The target is a DinB family protein from the Bacteroidota/Chlorobiota group. Its site combines a helical stretch bearing Pro11, Phe12, Tyr13 and Tyr16 with further helical residues, including Arg75, Glu92 and His158, and loops bearing Trp56, Asp91 and Asn139.

Target sequence: MNRPQPDEHAPFYKGYIETVADDVIDELETQAHAFPDFLKALPPEKADYAYAEEKWTLKELLGHIIDTERIMTYRILCISRQDPTPLPGFDENEYVKKSSYLNQDFGKLIEEFGVLRRANLYLFRSLQESELSYRGMANNCTVSVRALLFIIAGHVNHHRRIITERYL

The binder is a nanobody of 117 residues, numbered sequentially along its chain.

Starting sequence: QLQLVESGGGLVQAGGSLRLSCTASGSSYYMGWFRQGPGKEREFVAVIRLSSGITYYVDSVKGRFTISRDNAKNTLYLQMNSLKSEDTAVYYCAANSDESNIEYFYWGKGTRVTVSS

All structures and binding outcomes here are computed predictions, untested by experiment.

## Variant 1: S100Y

Binder Ser100 only grazes target Trp56, His64, His158, His159 and Ile162. With S100Y, the binder is expected to bind about as tightly as the start. The tyrosine hydrogen-bonds to target Tyr51 and Tyr167 and rests against Trp56 and His159, but these contacts bring no evident benefit, and serine stays.

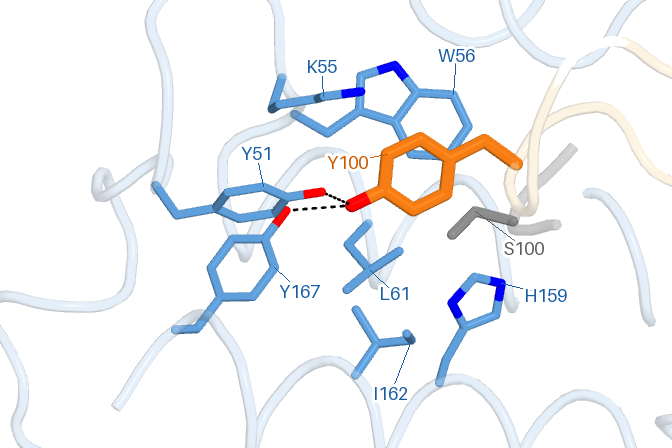
S100Y near target Tyr51, Trp56 and Tyr167, with the old side chain gray, the new one orange and target residues blue. Dashes in these pictures mark polar contacts in a single prediction; the text goes by what most predictions agree on, which may be fewer bonds.

## Variant 2: Y56F

Binder Tyr56 lies against target Pro11 and Lys14. In the Y56F variant, predicted recognition is about equal to that of the running best. Phenylalanine keeps both contacts, suggesting that the hydroxyl is dispensable. The swap is not kept.

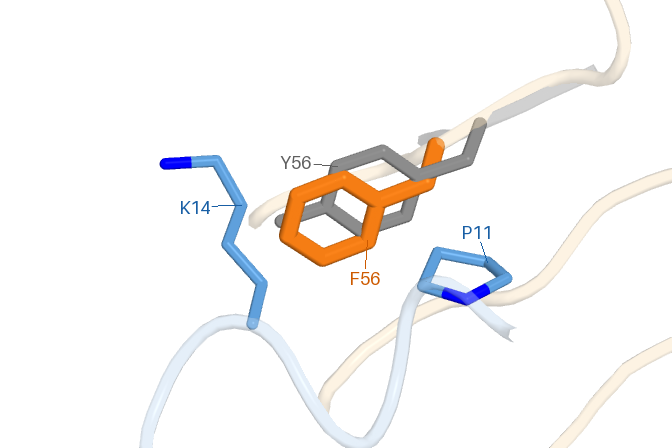
Y56F beside target Pro11 and Lys14.

## Variant 3: E103Y

Binder Glu103 forms a salt bridge with target Arg75, hydrogen-bonds to Tyr13 and contacts Phe90, Glu92 and Asn139. What E103Y does is sharply reduce predicted binding, and it is dropped. No reliable bound arrangement emerges, so new contacts cannot be assigned. The ring may be too bulky for this pocket.

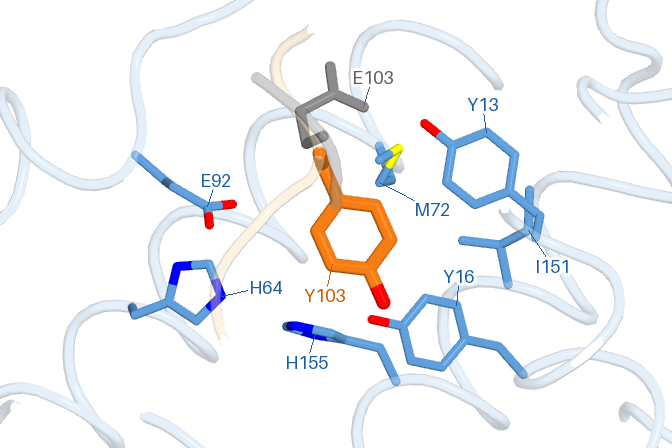
E103Y among target Tyr13, Met72, Glu92 and His155.

## Variant 4: E99D and S100T

Binder Glu99 rests against target His158, while Ser100 skims the surface around Trp56. With E99D and S100T, the binder is expected to bind about as tightly as before. Asp99 makes a salt bridge with target Arg166 and a backbone hydrogen bond to His158, and Thr100 remains loosely engaged. These conservative swaps appear tolerated together, but neither is kept.

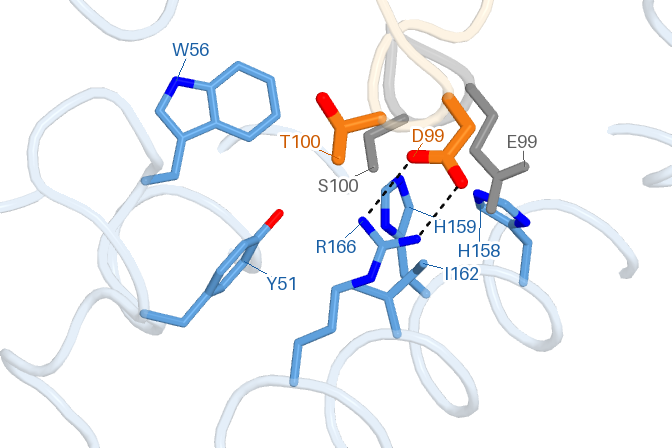
E99D and S100T near target Trp56, His158 and Arg166.

## Variant 5: Y30D and E103L

Binder Tyr30 touches target Phe12, and Glu103 pairs with target Arg75. With Y30D and E103L, modelled recognition roughly matches that of the running best, which stays in place. The binder shifts, with Asp30 still against Phe12. Leu103 lacks the salt bridge but nestles against target Tyr13, Tyr16, Thr68, Glu92 and His155. Nonpolar packing may offset the lost charge pair, although neither swap is isolated.

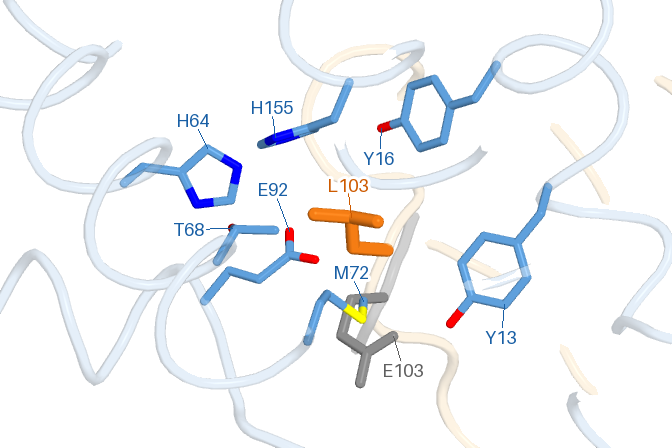
E103L among target Tyr13, Tyr16, Thr68 and His155.

## Variant 6: Y104N

Binder Tyr104 lies against target Asp91 and makes a backbone hydrogen bond to Glu92. Y104N leaves predicted binding essentially as it was and is not kept. Asparagine adds hydrogen bonds to both residues, while binder Ile102 loses contact with target Phe12. The new bonds may only repay the cost of displacing water.

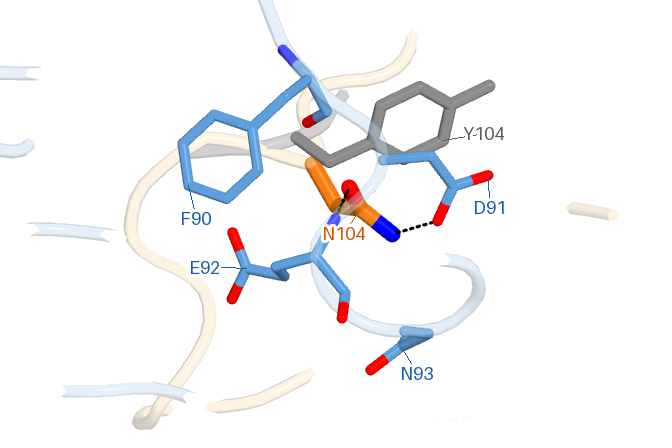
Y104N beside target Asp91 and Glu92.

## Variant 7: V47L and Y56V

Binder Val47 contacts target Pro11 and Phe12, and Tyr56 contacts Pro11 and Lys14. With V47L and Y56V, the binder is expected to hold about as tightly. Leu47 retains both partners, whereas Val56 reaches only Pro11. This patch seems to accept varied hydrophobic shapes. Neither swap is carried forward.

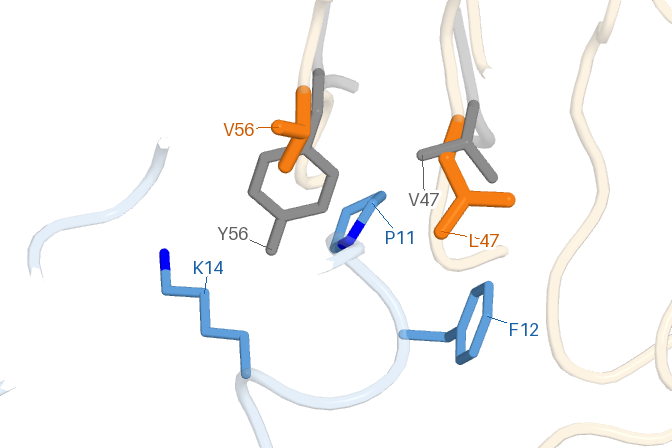
V47L and Y56V near target Pro11, Phe12 and Lys14.

## Variant 8: I102K

Binder Ile102 sits against target Phe12, Tyr13 and Tyr16. In the I102K variant, predicted recognition is on a par with the running best, so isoleucine stays. Lysine keeps Phe12 and Tyr16, presumably through its aliphatic stem, and gains a backbone hydrogen bond to target Glu92. Losing the Tyr13 contact and the salt bridge from binder Asp98 to target Lys55 may cancel that gain.

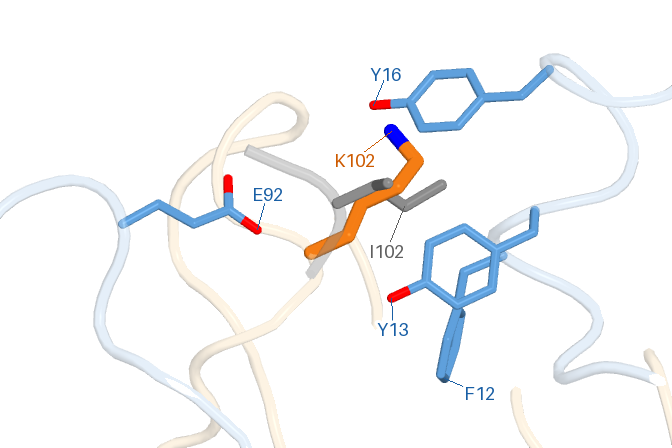
I102K among target Phe12, Tyr13, Tyr16 and Glu92.

## Variant 9: I102L

I102L replaces the same isoleucine, against the three aromatic rings, with its isomer. The swap boosts predicted binding and becomes part of the running best. Leucine keeps all three contacts and adds the backbone hydrogen bond to target Glu92, while binder Ser100 gains a hydrogen bond to target His158. Branching farther from the backbone may let the loop settle without sacrificing packing.

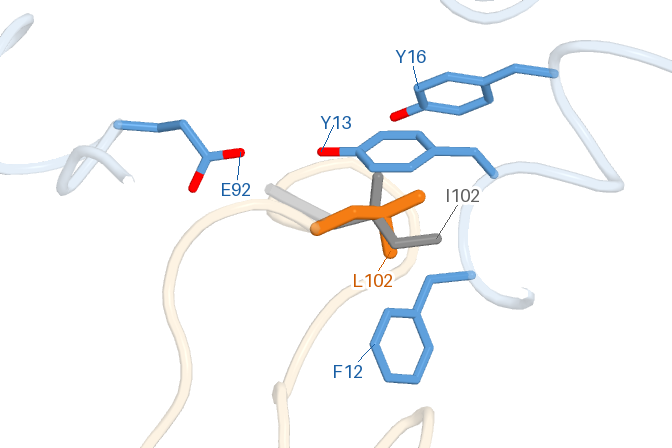
I102L among target Phe12, Tyr13, Tyr16 and Glu92.

## Variant 10: Y104N

With Leu102 in place, binder Tyr104 still contacts target Asp91 and Glu92. With Y104N, the binder is now expected to bind less tightly, and the swap is dropped. Asparagine bonds to Glu92 but lacks the Asp91 bond it made in variant 6. That may explain why a previously neutral swap carries a cost beside a different neighbour.

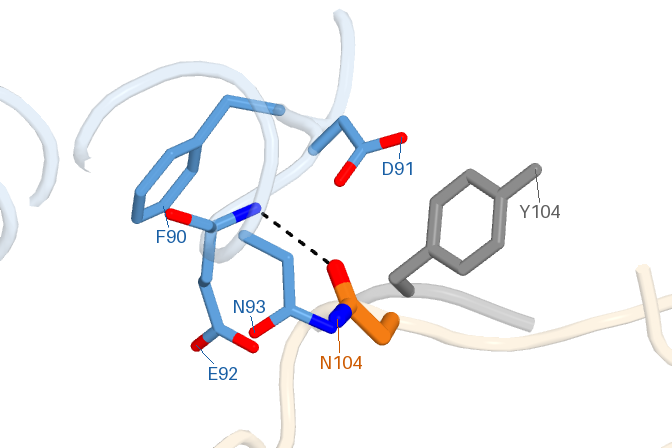
Y104N near target Phe90, Asp91, Glu92 and Asn93.

## Variant 11: E103F

Binder Glu103 retains its bonds to target Arg75 and Tyr13 and also touches Met72. In the E103F variant, predicted recognition is far poorer than in the running best, so glutamate stays. The binder cannot be placed with confidence. The parallel with tyrosine, set against the tolerance of leucine in variant 5, points to aromatic bulk as the likely problem.

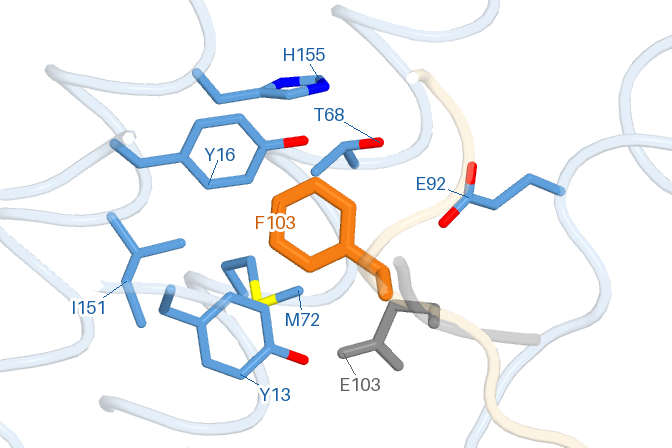
E103F among target Tyr13, Tyr16, Met72 and Ile151.

## Variant 12: Y104M

Y104M puts a flexible, nonpolar side chain where binder Tyr104 meets target Asp91 and Glu92. It greatly boosts predicted binding and is carried forward. Methionine reaches target Phe12 and makes a backbone hydrogen bond to Asn139. Elsewhere, binder Ser97 bonds to target Asn93, and binder Glu99 gains contacts with target His158 and Ile162. The benefit plausibly combines hydrophobic packing with a resettled loop.

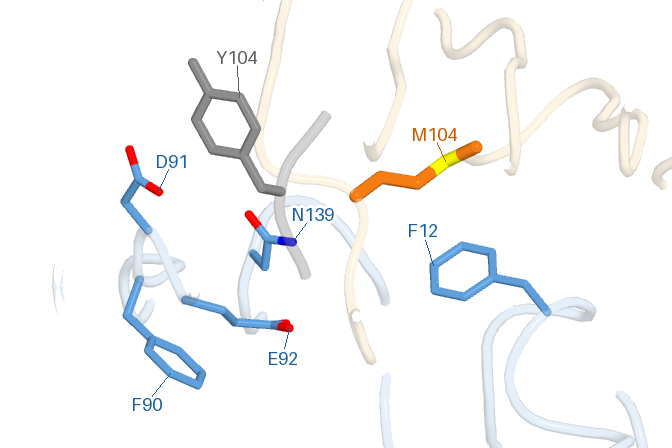
Y104M near target Phe12, Asp91 and Asn139.

## Variant 13: N96I and F105A

Binder Asn96 has no persistent target contact, while Phe105 now lies along target Gly89, Phe90 and Asp91. With N96I and F105A, the binder is expected to bind more tightly, and both are kept. Ile96 meets target Phe12, Ala105 only brushes Phe90 and Asp91, and binder Glu103 gains a hydrogen bond to target Asn139. Better burial of Phe12 may contribute, but neither swap can be credited alone.

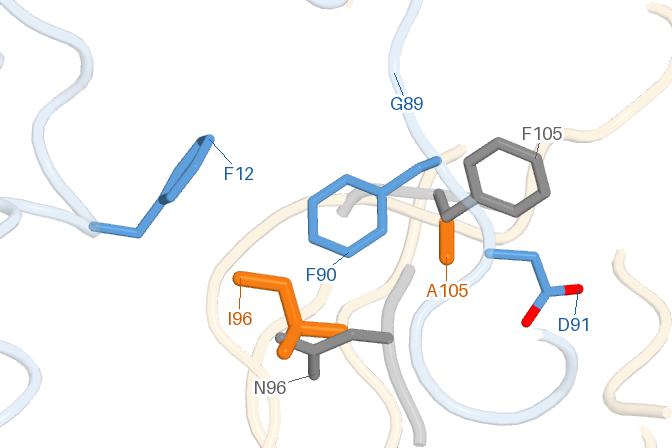
N96I and F105A near target Phe12, Phe90 and Asp91.

## Variant 14: E103S

Binder Glu103 now bonds to target Tyr13, Arg75 and Asn139. In the E103S variant, modelled recognition is poorer than in the running best, and the swap is dropped. Serine touches Tyr13 and hydrogen-bonds to target Glu92. It probably falls short because it loses the polar network without supplying leucine's broader packing.

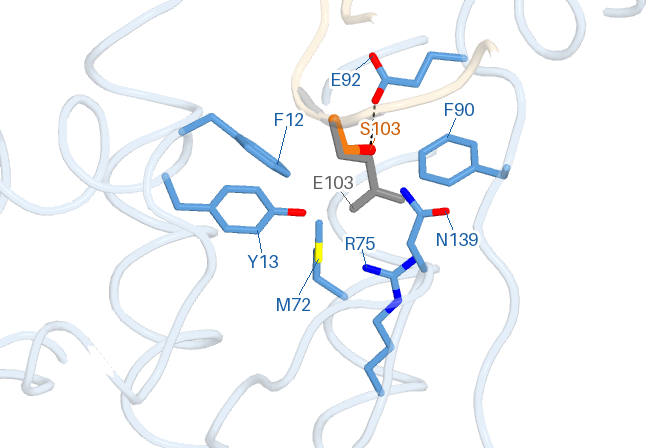
E103S among target Tyr13, Arg75, Glu92 and Asn139.

## Variant 15: S100D

Binder Ser100 rests on target Trp56, with backbone hydrogen bonds to His64 and His159. S100D leaves predicted binding much as it was and is not kept. Aspartate makes the same contacts, consistent with side-chain identity mattering little here.

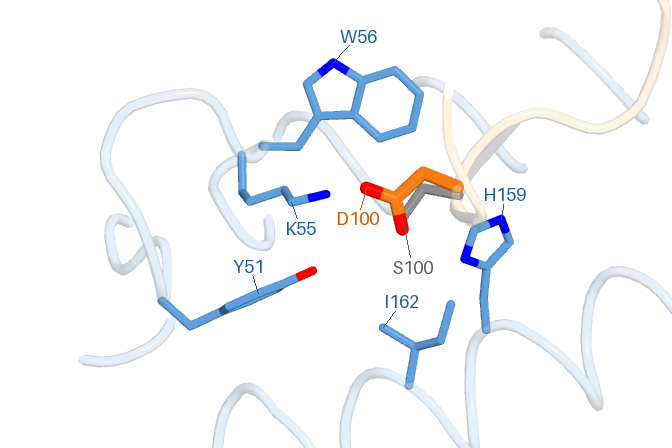
S100D near target Lys55, Trp56 and His159.

## What the target wants

The best design overall is variant 13, which carries N96I, I102L, Y104M and F105A and is predicted to bind far better than the start.

Final sequence: QLQLVESGGGLVQAGGSLRLSCTASGSSYYMGWFRQGPGKEREFVAVIRLSSGITYYVDSVKGRFTISRDNAKNTLYLQMNSLKSEDTAVYYCAAISDESNLEMAYWGKGTRVTVSS

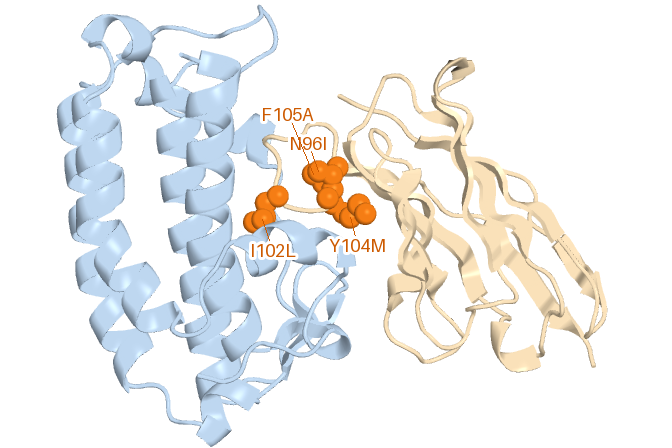
The final complex, with the target pale blue, the binder pale orange and side chains that differ from the start as orange spheres.

The predictions favor nonaromatic hydrophobic side chains against the target's aromatic patch: binder Leu102 against Tyr13 and Tyr16, and binder Met104 against Phe12. Binder Ile96 also covers Phe12 and is favored as a pair with Ala105. At binder position 103, glutamate suits target Arg75, Tyr13 and Asn139, while leucine is tolerated in its one test, alongside Y30D.

Around this core, binder Asp98 and Glu99 pair with target Lys55 and Arg166, and binder positions 47, 56 and 100 accept the swaps tried with little change. The predictions argue most strongly against aromatic rings at 103, and also against serine there and asparagine at 104 once Leu102 is present.